A tyrosine on one of the target's helices sits at the heart of this binding site, with lysines, an arginine and a hydrophobic patch nearby. The target is a bacterial polymerase nucleotidyl transferase domain-containing protein, and the binder is a 94-residue minibinder. All structures here are computed, and every verdict on binding is a prediction drawn from a modelled interface.

Target sequence: MLRQNDIIEFLQNNRHDIALKFNLSKIGLFGSFARNEQNEESDIDILVEFKPETNDIYNKKSNLKALLTKEFHREVALCREKYIKSYAMGVIQNEVIYV

Starting binder: SIGDEFRRNFRINRPGLEGFLDFFDYLVQDFGGPTPPEKRDARRRKREFREAVRRGASREELIEIIRRFLSSRLNEAEVEELIEAHLAEQAALQ

Modelled complex:
């Protein structure tokens, strides 16, 4: 069973390469995996933000999603911090694990 | 502006109905929301939109589906700015 530490260790070990390739300023885990409430059907919820003036964010998100989905064999939901509603962001900030 | 950000982030815009599919994928990526209810709604709306495209729905029907999806996520001015930006890019591909 995929566990929180499996995800966090991969992101930590590859943080610089991923941030550089996709021009990220932030990457973190939230949702059921961050709360250790995941089951075999749970998506991996990843919070990202891009450095200022990043171009082509749509393709960057798609490619990063594909990379992580291939690594973990599990659906990955990439959420961009900028457009998250305030109430949802409050909940996420209480659980997010930034790497 | 949200229209300027759209143009910066979404560089490929196919003409016609395929462009509307690409546009809706972008909208779900950026505005779909992180919570389980929001994710369920976004998946439902995406299926609805894809079915409408397969049926050959009018441009006006597709825009209305987009408005309904975005209305709970963005204010009215932002919604119209995004739609106008997409339509302008579609027209420029002619």

That tyrosine is the target's Tyr58, which the binder's Phe10, Tyr26 and Gln29 pack against. Each trial makes swaps in the running best, initially the starting binder, and is compared with it.

## Across three helices

What happens when Arg8 to Gln, Asp25 to Ile, Phe31 to Tyr and Lys39 to Glu come together?

The variant ranks far lower and has no reliable pose. The binder's Arg8 lay against target Asn55, Phe31 against Tyr83, and Lys39 paired with Asp45. Putting an acid opposite that aspartate plausibly hurts, but no swap can be singled out.

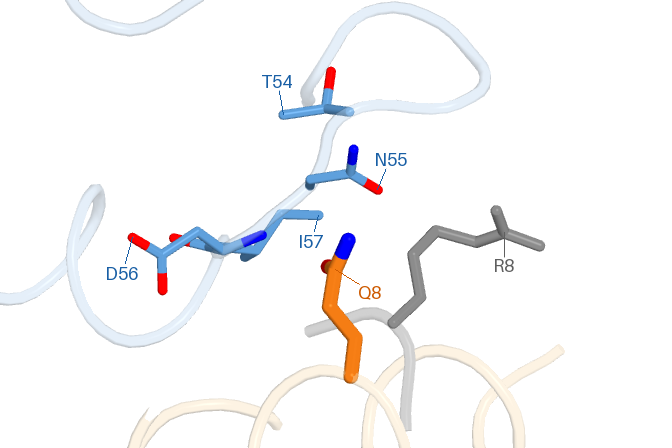
Arg8 to Gln, overlaid on the earlier pose near target Asn55 and Asp56, with the old side chain gray, the new one orange and target residues blue. Throughout, dashed lines are the polar contacts of just the one model drawn; only those that persist from model to model count as bonds in the text.

## Arginine at 9

How does Asn9 to Arg fare?

It is predicted to diminish binding sharply, leaving the pose uncertain. Asn9, in the binder's first helix, packs on target Ile57 and makes a backbone hydrogen bond with Tyr58. A long, positive side chain may crowd this spot and repel the target's nearby Arg80.

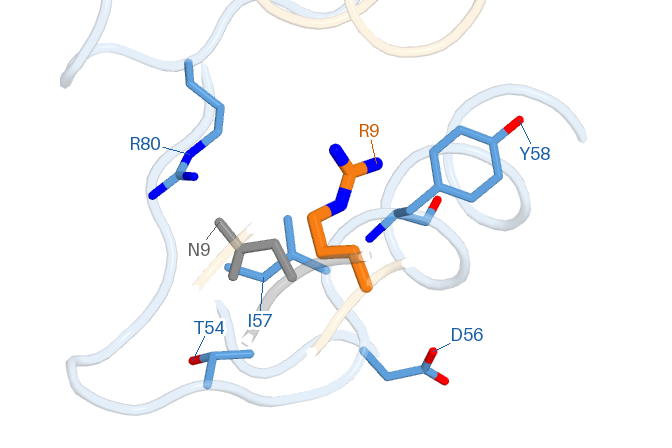
Asn9 to Arg near target Ile57, Tyr58 and Arg80.

## The loop at 73

What does Arg73 to Gln do?

The modelled interaction gets weaker, and the binder cannot be placed with confidence. This loop residue bonded to target Lys85 through its backbone, which glutamine shares, so the contacts leave the drop unexplained.

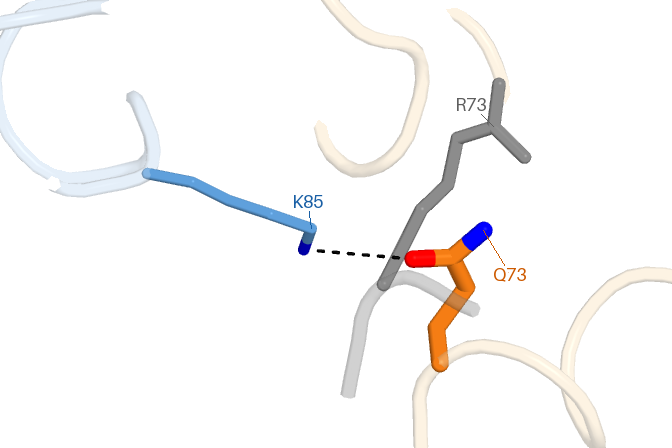
Arg73 to Gln beside target Lys85.

## Positions 8, 10, 31 and 38

What about Arg8 to Asp, Phe10 to Met, Phe31 to Tyr and Glu38 to Asp?

The set is expected to reduce affinity greatly, and no dependable pose emerges. Binder Glu38 had no lasting contact, but Arg8, Phe10 and Phe31 packed on target Asn55, Tyr58 and Tyr83, respectively. Disturbing any of these could be responsible.

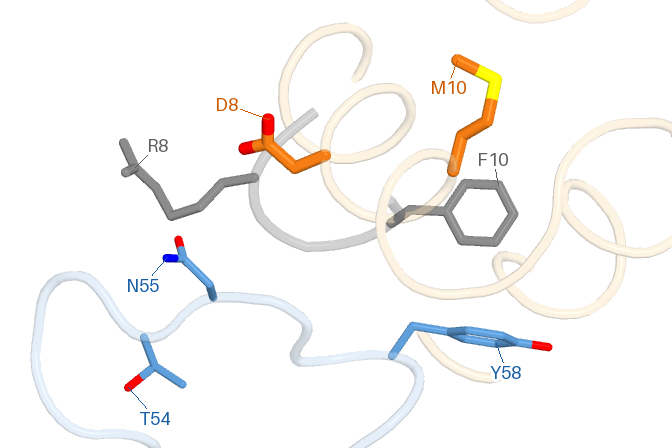
Arg8 to Asp and Phe10 to Met, overlaid on the earlier pose near target Thr54, Asn55 and Tyr58.

## The hydrophobic patch

How does Pro34 to Ile compare?

It ranks lower. Isoleucine keeps this binder loop against target Phe30, Cys79 and Ile92, and trades Ile84 for Ala88. With such similar packing, the cost may lie in losing proline's hold on the loop's shape.

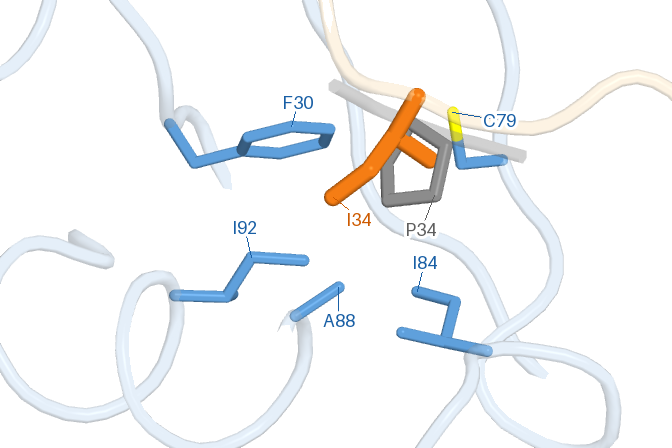
Pro34 to Ile among target Phe30, Cys79, Ile84, Ala88 and Ile92.

## A ring at 5

What follows from Glu5 to Phe?

The modelled interaction gets much weaker, with no trustworthy pose. From the binder's first helix, Glu5 forms salt bridges with target Arg80 and Lys82 and hydrogen-bonds to Tyr83. A phenyl ring can do neither, which likely explains the fall.

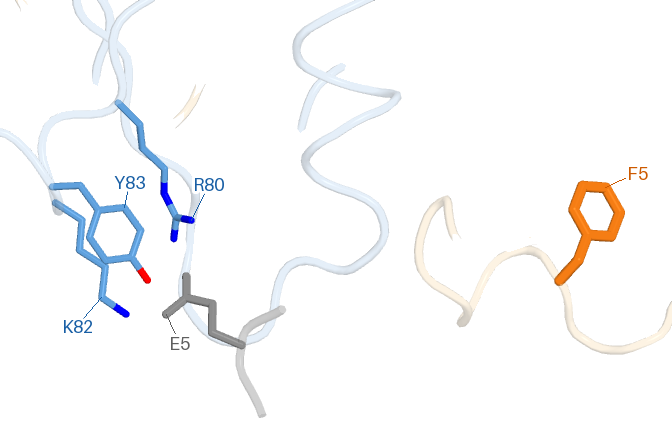
Glu5 to Phe, overlaid on the earlier pose near target Arg80, Lys82 and Tyr83.

## An amide at 30

Does Asp30 to Asn make a difference?

Yes, it is predicted to diminish binding severely, and the pose becomes doubtful. Asp30, in the binder's second helix, forms a salt bridge with target Lys61. Asparagine is about the same size but neutral, suggesting that the charge matters.

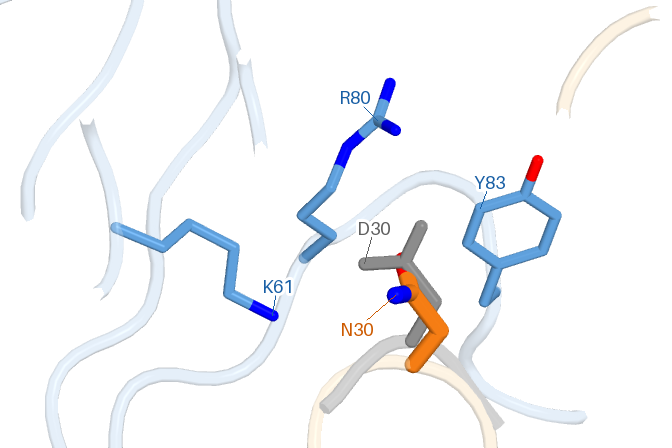
Asp30 to Asn near target Lys61, Arg80 and Tyr83.

## Alanine at 29

What comes of Gln29 to Ala?

Affinity is expected to drop, and the model settles on no firm pose. Binder Gln29 packs on target Tyr58 and Lys61 and hydrogen-bonds to Ser62. Alanine could keep its backbone bond to Lys61, but is probably too short for the rest.

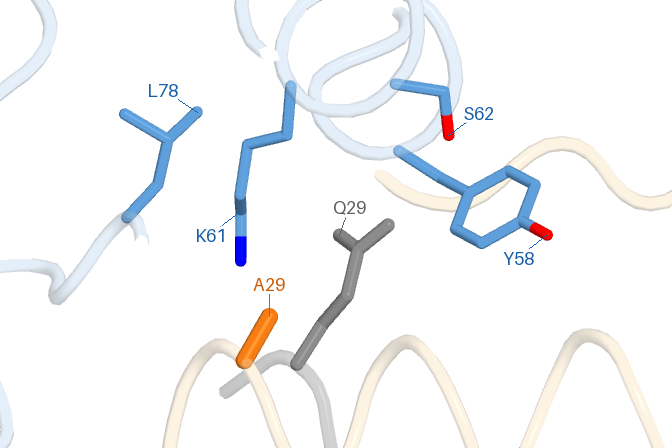
Gln29 to Ala near target Tyr58, Lys61 and Ser62.

## Aspartate at 9

How does Asn9 to Asp turn out?

It is predicted to boost binding and becomes the running best. Asp9 keeps the earlier contacts, adds a backbone hydrogen bond with target Ile57, and forms a salt bridge with Arg80, which binder Glu5 gives up. Binder Pro34 also picks up target Ala88. Together with the arginine result, this suggests a spot suited to a small acid.

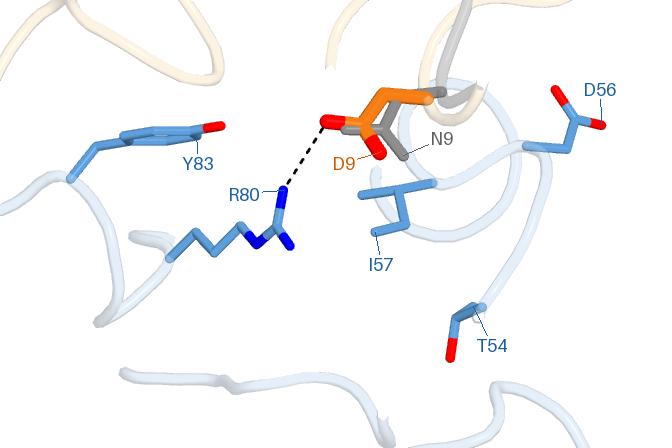
Asn9 to Asp near target Asp56, Ile57 and Arg80.

## Aspartate at 5

What is the effect of Glu5 to Asp?

The design ranks higher, and the swap is kept. By this point Glu5 holds only its salt bridge with target Lys82. Aspartate retains that and restores the hydrogen bond to Tyr83, perhaps because the shorter acid fits better once Asp9 engages Arg80.

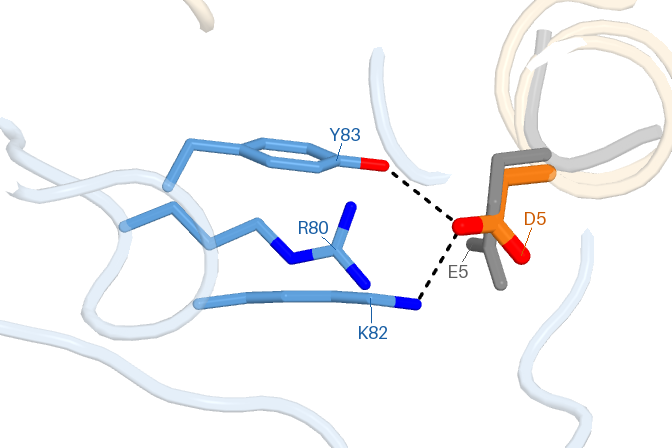
Glu5 to Asp near target Arg80, Lys82 and Tyr83.

## Positions 26, 30, 39 and 73

How do Tyr26 to Asp, Asp30 to Glu, Lys39 to Leu and Arg73 to Tyr work together?

They rank far lower, with no credible pose. The binder loses the ring that packed on target Tyr58 and the lysine that now bridged Asp43 and Asp45. Either loss might be costly, though the effects cannot be separated.

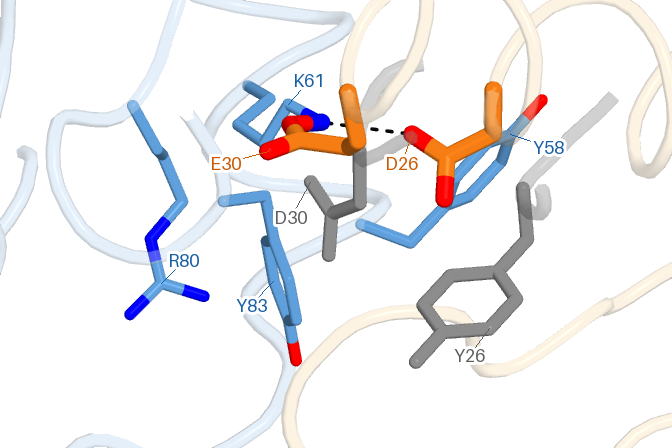
Asp30 to Glu and Tyr26 to Asp near target Tyr58, Lys61, Arg80 and Tyr83.

## Positions 5, 25, 26 and 39

And Asp5 to Ser, Asp25 to Glu, Tyr26 to Trp and Lys39 to Gly?

Expected affinity falls steeply, and the binder's placement is unresolved. Serine and glycine remove the charges that paired with target Lys82, Asp43 and Asp45, while the other swaps enlarge side chains resting on Tyr58. Lost charge and crowding may both contribute.

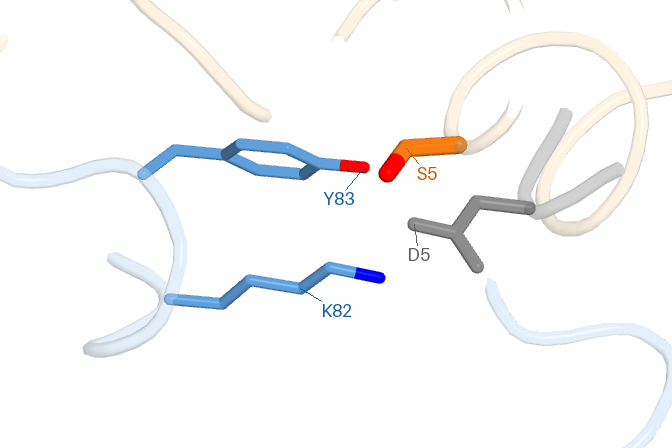
Asp5 to Ser near target Lys82 and Tyr83.

## Positions 9, 12, 25 and 34

Where do Asp9 to Arg, Ile12 to Val, Asp25 to Glu and Pro34 to Met lead?

To a much weaker modelled interaction, again without a convincing pose. Arginine at 9, already unfavorable alone, replaces the partner of target Arg80 with a like charge. The other swaps alter residues that packed on target Tyr58, Asn59, Phe30 and Ile92, and may add to the damage.

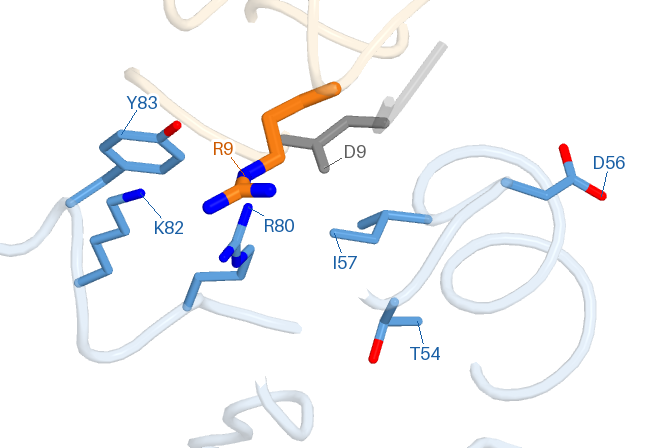
Asp9 to Arg near target Ile57, Arg80 and Tyr83.

## Positions 11, 22, 30 and 35

What results from Arg11 to Pro, Asp22 to Gln, Asp30 to Glu and Thr35 to Phe?

The combination is expected to enhance affinity, and all four swaps carry forward. Binder Glu30 reaches target Arg80 as well as Lys61. Where threonine only grazed target Ala88, Phe35 covers Ala88, Val91 and Ile92, a natural setting for a hydrophobic ring.

Pro11 still rests on target Asp56, Gln22 remains peripheral, and binder Asp25 gains a hydrogen bond to Tyr58. This trial alone cannot divide the credit.

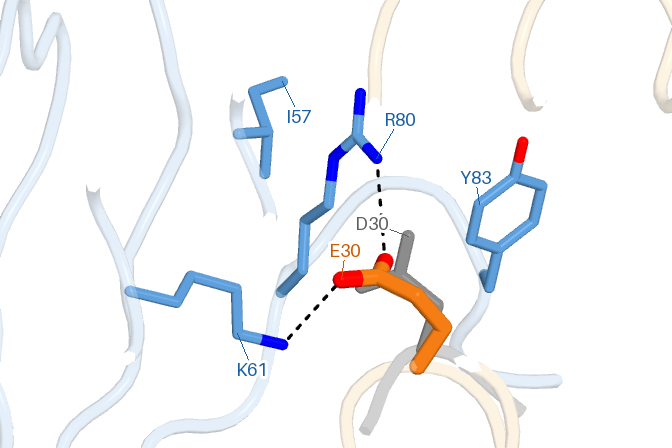
Asp30 to Glu near target Lys61, Arg80 and Tyr83.

## Positions 11, 25, 26 and 73

How do Pro11 to Arg, Asp25 to Ile, Tyr26 to Phe and Arg73 to Gln fare?

They rank lower. Binder Ile25 cannot hydrogen-bond to target Tyr58 and hardly reaches it, Arg11 only brushes Asp56, and Phe26 keeps its packing. Gln73 and Glu38 gain hydrogen bonds to target Lys85 and Tyr87. These apparently fail to offset the losses, which extend to the Asp5 bond with target Tyr83 and some packing by binder Arg8 and Gln29.

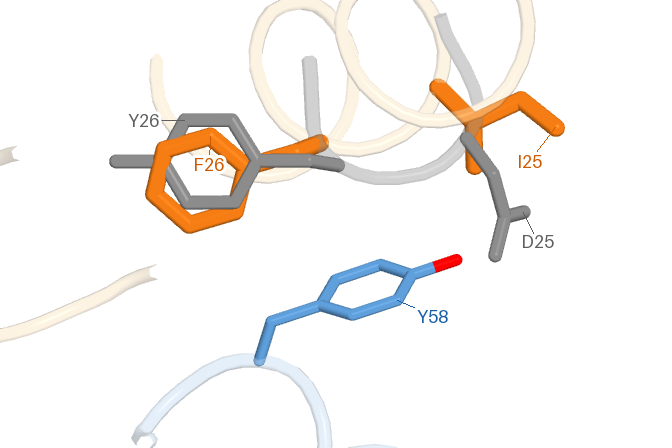
Tyr26 to Phe and Asp25 to Ile beside target Tyr58.

## The loop at 13

What does Asn13 to Pro change?

The modelled interaction gets stronger, making this the running best. Neither residue touches the target consistently, and binder Gln29 even stops packing on target Lys61, so contacts do not explain the gain. Proline may stiffen the loop that carries Phe10.

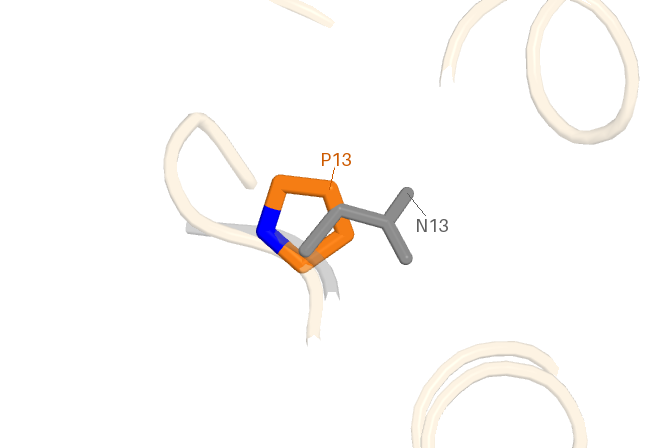
Asn13 to Pro, with no target residue close enough to draw.

## Aspartate at 30

What happens with Glu30 to Asp?

It is predicted to diminish binding, so Glu30 stays. Aspartate keeps the salt bridge with target Lys61 and the packing on Tyr83, but misses Arg80. This isolated reversal suggests that glutamate's extra reach helps.

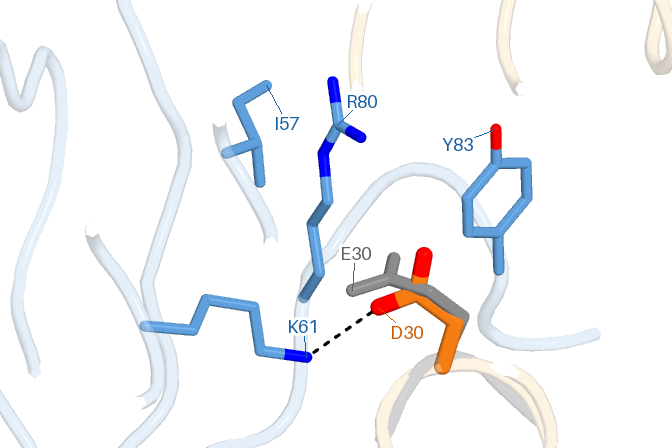
Glu30 to Asp near target Lys61, Arg80 and Tyr83.

## What the target wants

The best design overall carries Asp5, Asp9, Pro11, Pro13, Gln22, Glu30 and Phe35. It ranks far higher than the start, and its interface is predicted with confidence.

Final binder: SIGDDFRRDFPIPRPGLEGFLQFFDYLVQEFGGPFPPEKRDARRRKREFREAVRRGASREELIEIIRRFLSSRLNEAEVEELIEAHLAEQAALQ

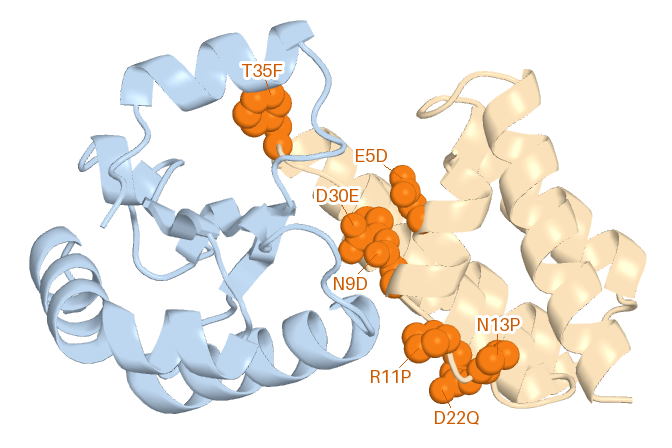
The final complex, with the target pale blue, the binder pale orange and side chains that differ from the start as orange spheres.

The predictions favor acids of the right length facing the target's positive residues: aspartate at binder position 5 for Lys82, aspartate at 9 for Arg80, and glutamate at 30 for both Lys61 and Arg80. They also favor keeping Gln29 against target Tyr58 and Ser62, Pro34 on the hydrophobic patch, and Pro13 and Arg73 in their loops.

Other preferences rest only on grouped swaps. These are binder Phe10, Asp25 and Tyr26 around target Tyr58, Arg8 and Pro11 along the Asn55–Asp56 loop, Phe31 on Tyr83, Phe35 over Val91 and Ile92, and Lys39 opposite Asp43 and Asp45.

The models argue most strongly against a positive charge at binder position 9, a hydrophobic ring at 5 and a neutral amide at 30.